# Designing a minibinder for a DUF4351 protein

The target is a DUF4351 domain-containing protein from a Myxococcales bacterium.

Target sequence: MLAETLGNILDERHEKGREEGLQEGEARGIAKGREEGREEGEARGIAKGREEGLLKGLQKGEARGIAKGRVEGALSSLLKLVEMKFGTIGEADKERLAQLDSDQVTRALSRILTANTLADIF

Starting binder: SKKEIILDLLDEFAKNFFGGVDDELTKKLKKLYKDVRKIIENATDKSEEEVFKEIKKAIKKHGLDDDDDLDPDTKLFLAAINALFEFFFFLKNQ

In silico complex, binder last:
């Protein structure tokens, strides 16, 4: 259940990163085209800028999605360990855990066995 | 069984963490995952210290034991592996 939910979140975030890069690339391409000239230079600069921005945005979005997916995968495992050790936790605690970054999840995982209360893993 | 619970958690963690990605880091971590899985499968009659030494040896075998230069994704993976290992013995001692 957690793994399926996290997988859906990862797919959505991967797509979002890709979309943001595409928009940035188009804007930059138009500006660069104006700089390079009026007729042939402008058309060539716009096309080149769009191609470069699209490639850069896709690469950036994919890398960002991969890193975020790894954190969310580890978070799913952390949540299961928390529930096995402390039982059902409240929505505020679940939301706090869901916001942890990579270093915070790493630290929480390192602390979970010795923690006396949920607060000790933060 | 307690071993089966931990192996299921390890497999689910690996599935989620790797997420179908096939870059060089993932290939290296998959090899470590396979070693750790085998170590836990064979851990029934072993002490916590014996299993810990085997896991450390596997980490070193794959060049993942340099704490100062590990990337964040590798650190996260190793922390999860260690947590699952410790939890296996925590359950065993209940």
């Amino acid at each position: 259940m957690l793994a399926e939910t996290l997988g859906n979140i990862l797919d959505e975030r991967h797509e979002k990163g890709r979309e943001e890069g595409l928009q940035e690339g188009e804007a930059r391409g138009i500006a660069k085209g104006r700089e390079e000239g009026r007729e042939e230079g402008e058309a060539r600069g716009i096309a080149k800028g769009r191609e470069e921005g699209l490639l850069k945005g896709l690469q950036k979005g994919e890398a960002r999605g991969i890193a975020k997916g790894r954190v969310e995968g580890a978070l799913s495992s952390l949540l299961k360990l928390v529930e096995m050790k402390f039982g059902t936790i409240g929505e505020a605690d679940k939301e706090r855990l869901a916001q942890l970054d990579s270093d915070q999840v790493t630290r929480a995982l390192s602390r979970i066995l010795t923690a006396n209360t949920l607060a000790d893993i933060f | 069984s307690k071993k089966e619970i931990i192996l299921d958690l390890l497999d689910e963690f690996a599935k989620n963490f790797f997420g179908g990605v096939d870059d060089e880091l993932t290939k290296k971590l998959k090899k470590l995952y396979k070693d750790v899985r085998k170590i836990i499968e064979n851990a029934t009659d072993k002490s916590e210290e014996e299993v810990f030494k085997e896991i450390k040896k596997a980490i070193k075998k794959h060049g993942l034991d340099d704490d100062d230069d590990l990337d964040p994704d590798t650190k996260l993976f190793l922390a999860a592996i260690n947590a699952l290992f410790e939890f296996f013995f925590f359950l065993k001692n209940q």

All structures and binding effects described here are computed predictions, not laboratory measurements.

## 1. T26I and F87V

Q: What happens when the binder takes T26I in helix 2 and F87V in helix 4?

A: The variant ranks far worse than the start, which remains the working design. T26 hydrogen-bonds to target R70, and F87 rests against target L81, M84 and K85. Isoleucine cannot make that bond, and valine fills less space. Either loss could matter, but the variant cannot be placed reliably on the target.

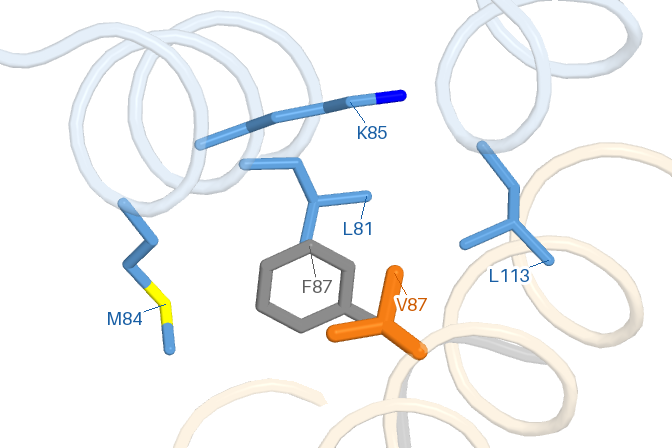
F87V overlaid on the earlier pose, with the old side chain gray, the new one orange, and target L81, M84, K85 and L113 blue. Each close-up shows one of several predicted models, with close polar atoms joined by dashes; the text counts only contacts that most of the models share.

## 2. L25W and K75H

Q: How do L25W in helix 2 and K75H in helix 4 fare?

A: The pair is predicted to bind worse and is dropped. W25 leans on target R70, which leucine only grazes, while H75 brushes target I9 and T106. However, the binder shifts, and its D23 salt bridge and T26 hydrogen bond to R70 break, plausibly outweighing the added packing.

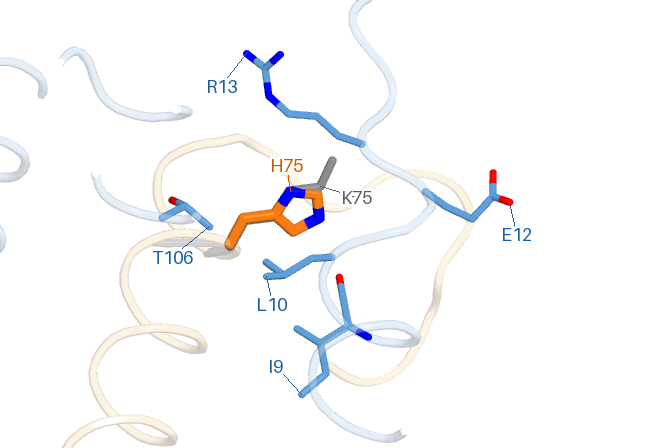
K75H near target I9, R13 and T106, with the old binder overlaid on the new pose.

## 3. F85R

Q: What does F85R, a charge in place of a ring on helix 4, do?

A: It ranks better and joins the working design. Neither side chain touches the target consistently, so the contacts do not explain the gain.

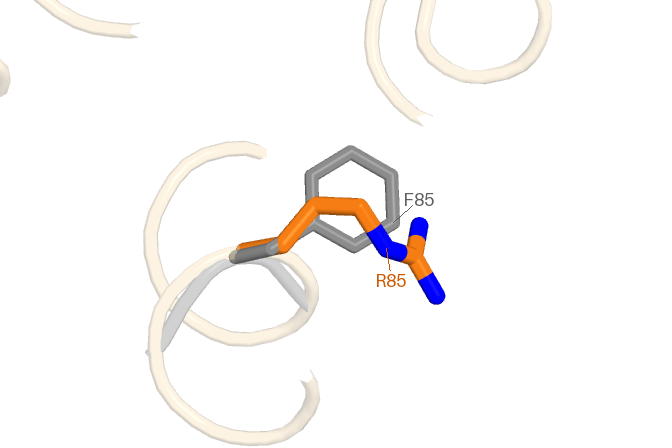
F85R, with no target residue close enough to draw.

## 4. E86R and F90W

Q: What follows from E86R and F90W, farther along helix 4?

A: The variant is predicted to bind better, and both mutations are kept. Both positions still touch target L113. R86 adds a hydrogen bond to the backbone of target S110, and the larger W90 ring reaches target K85. The broader contact may help, though neither mutation can be credited alone.

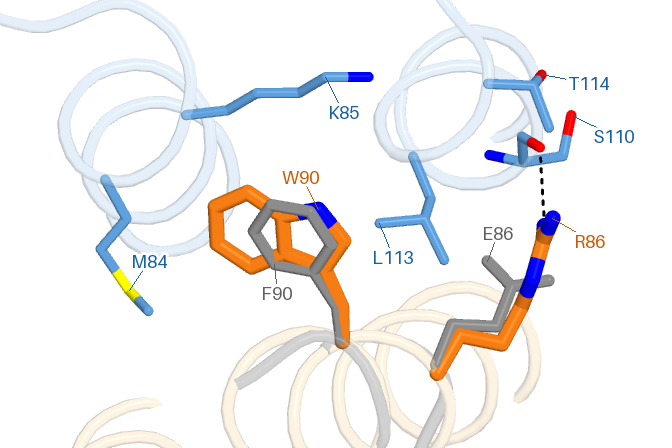
E86R and F90W beside target M84, K85, S110 and L113.

## 5. L76I

Q: Does L76I, which swaps a helix 4 leucine for its isomer, matter?

A: Yes, it ranks worse, so leucine stays. L76 nestles among target V71, A74, V105 and T106, whereas I76 packs against target S102 instead. Isoleucine branches closer to the backbone and probably fits this largely nonpolar pocket less well.

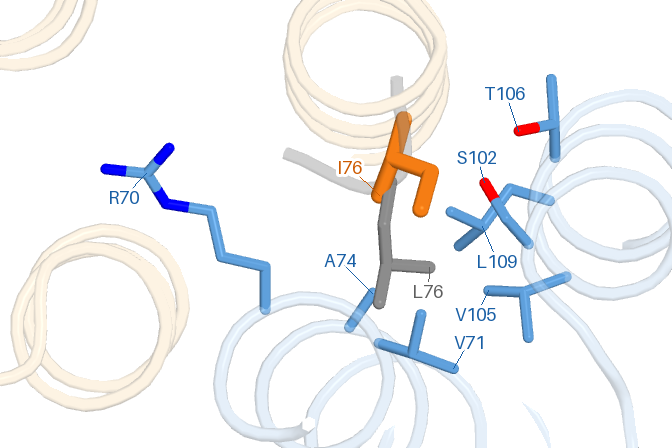
L76I among target V71, A74, S102, V105 and T106.

## 6. A80W and L91W

Q: How does helix 4 respond to A80W and L91W?

A: Predicted binding is far worse, and neither is kept. A80 scarcely reaches target L109, while W80 presses on S77, L81 and L109. W91 meets target M84, as leucine does. Meanwhile, binder L76 loses target T106, and binder F87 loses target K85 and I112. The extra bulk may wedge existing contacts apart.

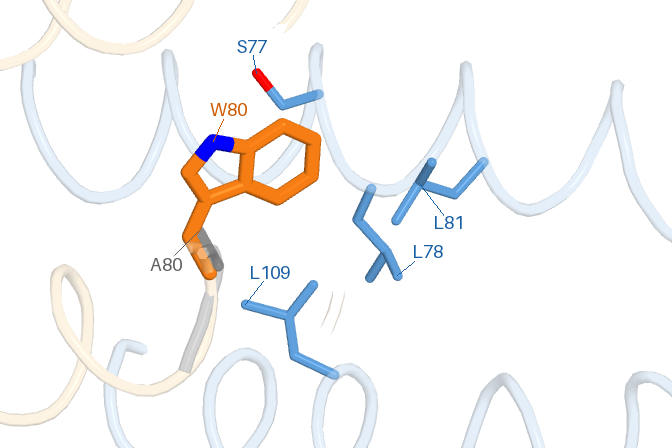
A80W beside target S77, L78, L81 and L109.

## 7. D23L and L76G

Q: What about D23L in a loop, together with L76G in helix 4?

A: This variant ranks far worse and is discarded. Its binding position is uncertain, so only the old contacts offer clues. Leucine cannot replace the salt bridge from D23 to target R70, and glycine has no side chain for the pocket that L76 fills. Both losses may contribute.

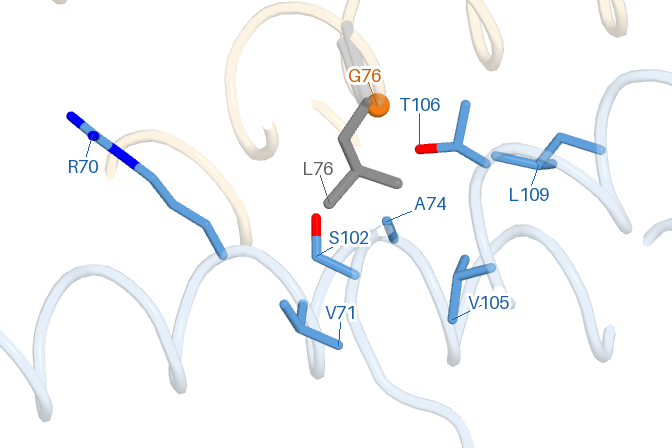
L76G overlaid on the earlier pose, near target V71, A74, V105 and T106.

## 8. L9K and R86Y

Q: Where do L9K in helix 1 and R86Y in helix 4 lead?

A: The variant is predicted to bind far worse, and the working design stands. L9 touches target K80 and M84, but K9 keeps only M84, perhaps because the lysines repel. Y86 packs against target L113 and hydrogen-bonds to its backbone instead of that of S110. Binder F87 and W90 lose L113, and binder A83 loses target L109, suggesting that helix 4 sits less snugly.

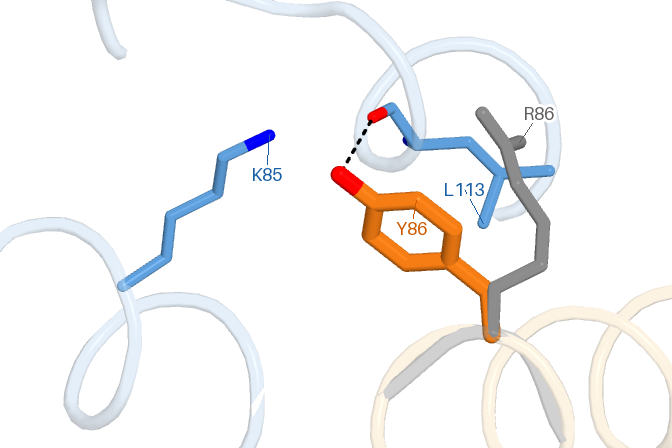
R86Y near target K85 and L113, with the old binder overlaid on the new pose.

## 9. R86K

Q: What changes with R86K, which keeps the positive charge?

A: It ranks about the same, so R86 stays. Lysine still lies against target L113 but lacks the hydrogen bond to target S110. That bond therefore seems to contribute little.

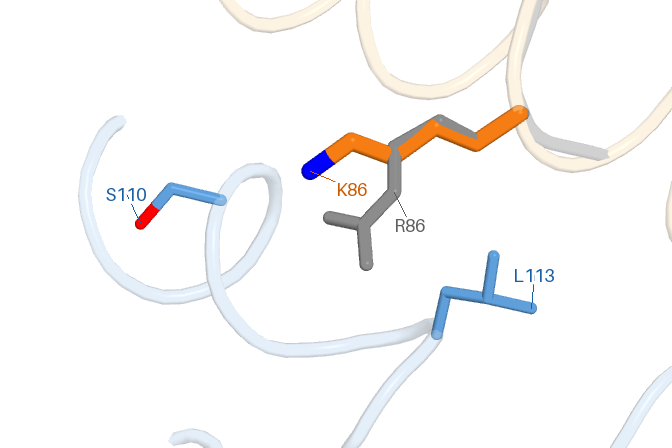
R86K near target S110 and L113, with the old binder overlaid on the new pose.

## 10. D73Q and K75E

Q: How do D73Q and K75E, early in helix 4, compare?

A: Predicted binding is essentially unchanged, and neither is adopted. Q73 still packs against target R70, with a hydrogen bond replacing the salt bridge. K75 only skims target T106, while E75 sits near the like charge of target D103. Elsewhere, the backbone of binder F17 gains a hydrogen bond to R70, and target M84 trades binder L9 for W90. These gains and losses may cancel.

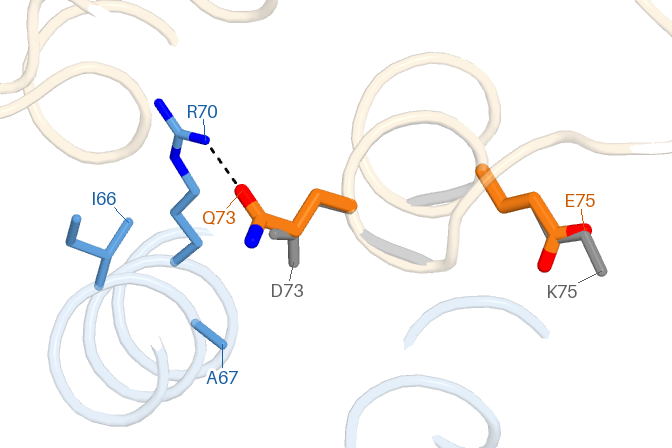
D73Q and K75E with target I66, A67 and R70.

## 11. D73S and R86Q

Q: What results from D73S and R86Q, which remove charges from helix 4?

A: The variant ranks better and becomes the working design. S73 stays against target R70, exchanging a salt bridge for a hydrogen bond. Q86 keeps target L113 without the S110 bond, and binder W90 gains target M84. Neutral polar groups appear sufficient here, although their separate effects are unknown.

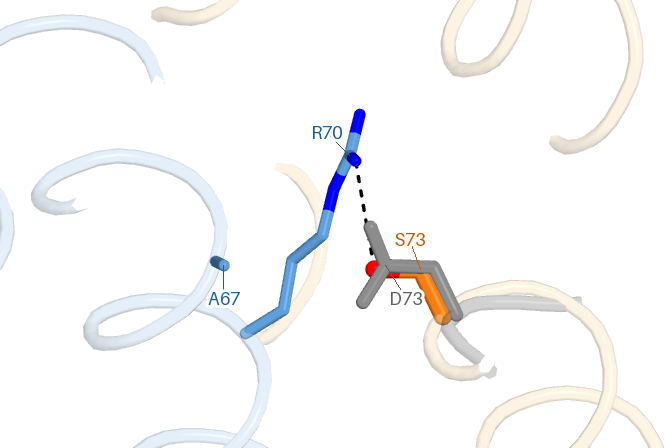
D73S beside target A67 and R70.

## 12. K60R and Q86F

Q: What is the effect of K60R in helix 3 with Q86F in helix 4?

A: Together they rank worse and are set aside. Position 60 makes no lasting target contact with either residue. F86 touches target L113 as glutamine does, but binder F87 and W90 lose L113, and binder A83 loses target L109. The same losses accompany Y86, suggesting that a ring here disturbs its neighbours, though neither ring is tested alone.

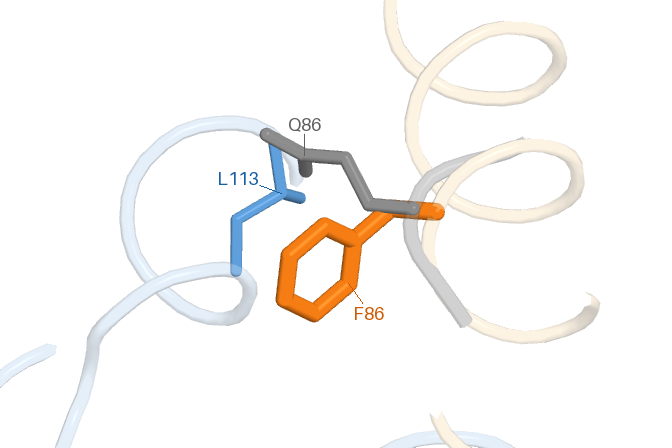
Q86F beside target L113.

## 13. L76E

Q: How does the binder fare with L76E in helix 4?

A: It is predicted to bind far worse, so L76 remains. Glutamate keeps target V71 and hydrogen-bonds to S102, but gives up A74, V105 and T106. Binder N16 also loses target G73, and binder S73 loses its bond to target R70. A charged group probably suits this pocket poorly, since stripping away its water is costly.

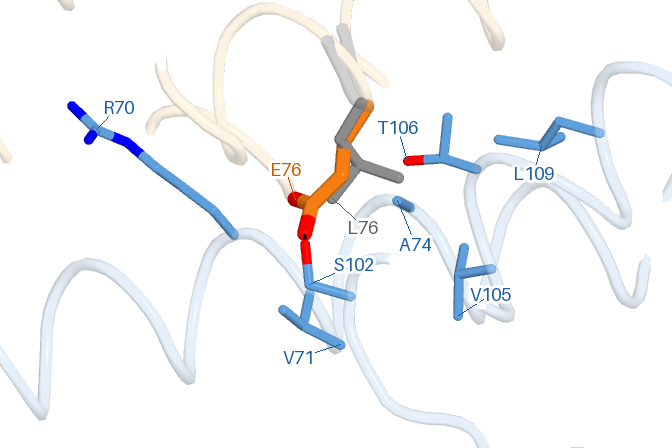
L76E among target V71, A74, S102, V105 and T106.

## 14. A79L

Q: What does A79L, a larger nonpolar residue in helix 4, bring?

A: It ranks far worse, and alanine is retained. The A79 methyl group sits against target T106 and L109. No dependable complex emerges with leucine, which likely needs more room than this spot offers.

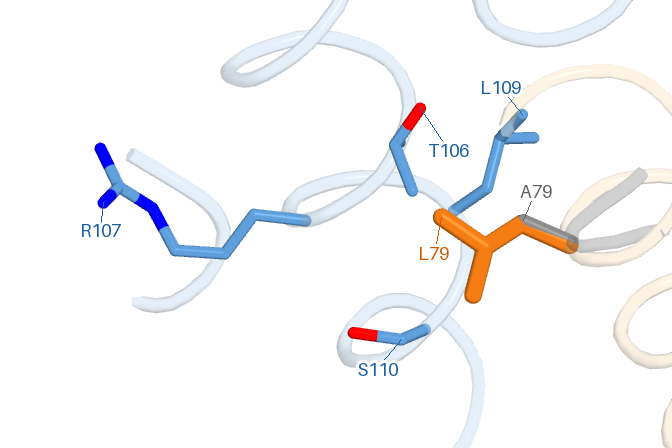
A79L overlaid on the earlier pose, near target T106, R107, L109 and S110.

## 15. N93S

Q: Does N93S, at the tip of helix 4, matter?

A: The ranking hardly moves, and N93 stays. Neither residue holds a contact with the target, which fits the lack of effect.

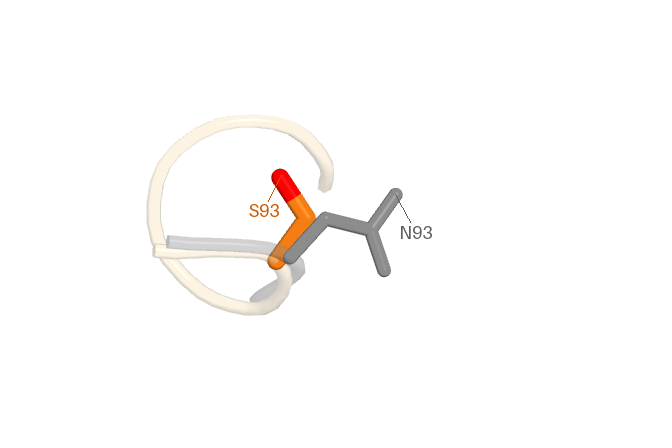
N93S, with no target residue near enough to show.

## 16. F87W

Q: What happens when F87W enlarges a ring on helix 4?

A: The variant is predicted to bind worse and is not kept. W87 retains target L81, M84, K85 and L113 but loses I112. Binder W90 also loses M84 and K85, and binder L91 loses M84. Phenylalanine seems to fill this site while leaving room for its neighbours.

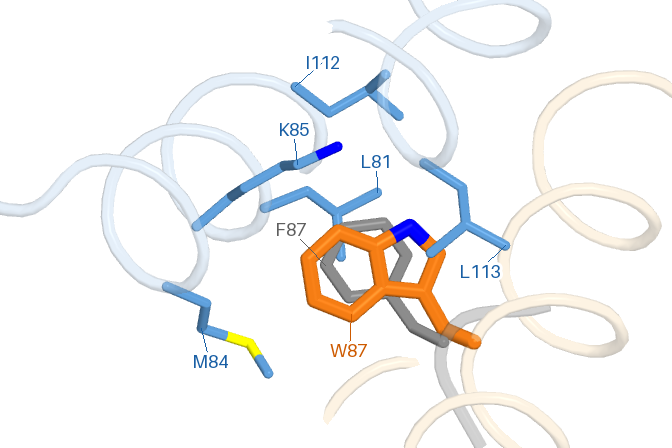
F87W among target L81, M84, K85, I112 and L113.

## 17. L9M and A83V

Q: How do L9M in helix 1 and A83V in helix 4 turn out?

A: They rank far worse, leaving the working design unchanged. L9 lies along target K80 and A83 against target L109, but the variant has no trustworthy bound arrangement. Branched valine may crowd L109, although methionine could also be responsible.

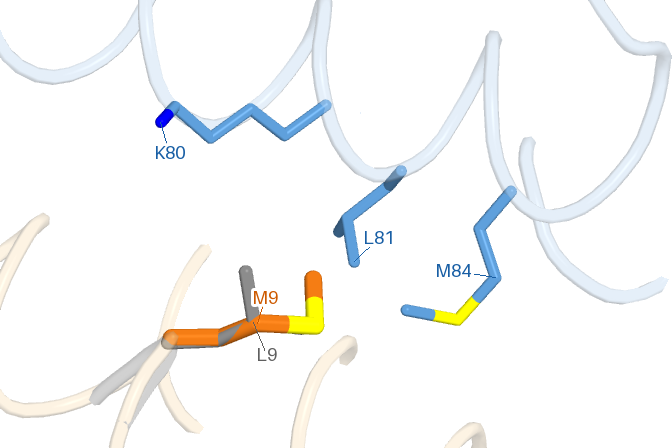
L9M overlaid on the earlier pose, near target K80, L81 and M84.

## What this target wants

The best design is variant 11, carrying D73S, F85R, E86Q and F90W relative to the start. It ranks far better than the start, and its interface is predicted with confidence.

Final binder: SKKEIILDLLDEFAKNFFGGVDDELTKKLKKLYKDVRKIIENATDKSEEEVFKEIKKAIKKHGLDDDDDLDPSTKLFLAAINALRQFFFWLKNQ

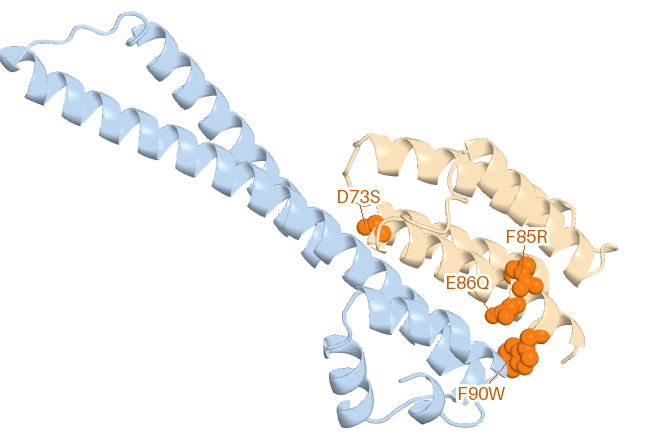
The final complex, with the target pale blue, the binder pale orange and side chains that differ from the start as orange spheres.

The predictions favor a closely fitted nonpolar face on binder helix 4. Leucine suits position 76, among target V71, A74, V105 and T106. Alanine suits 79, and probably 83, against target L109. Phenylalanine suits 87, among target L81, M84, K85, I112 and L113, with binder W90 and L91 extending that patch. Nearby, they favor arginine at binder position 85 and a flexible polar residue such as glutamine at 86.

Polar contacts complete the modelled interface: binder D23, T26 and S73 surround target R70, and binder E12 forms a salt bridge with target K80. Binder L9, F13, N16 and F17 add packing from helix 1.

The predictions disfavor reshaping or charging position 76 and enlarging 79 or 87. Less certainly, because the evidence comes from paired mutations, they also disfavor bulk at 80 or 83, rings at 86, and losing the bonds from D23 and T26 to target R70.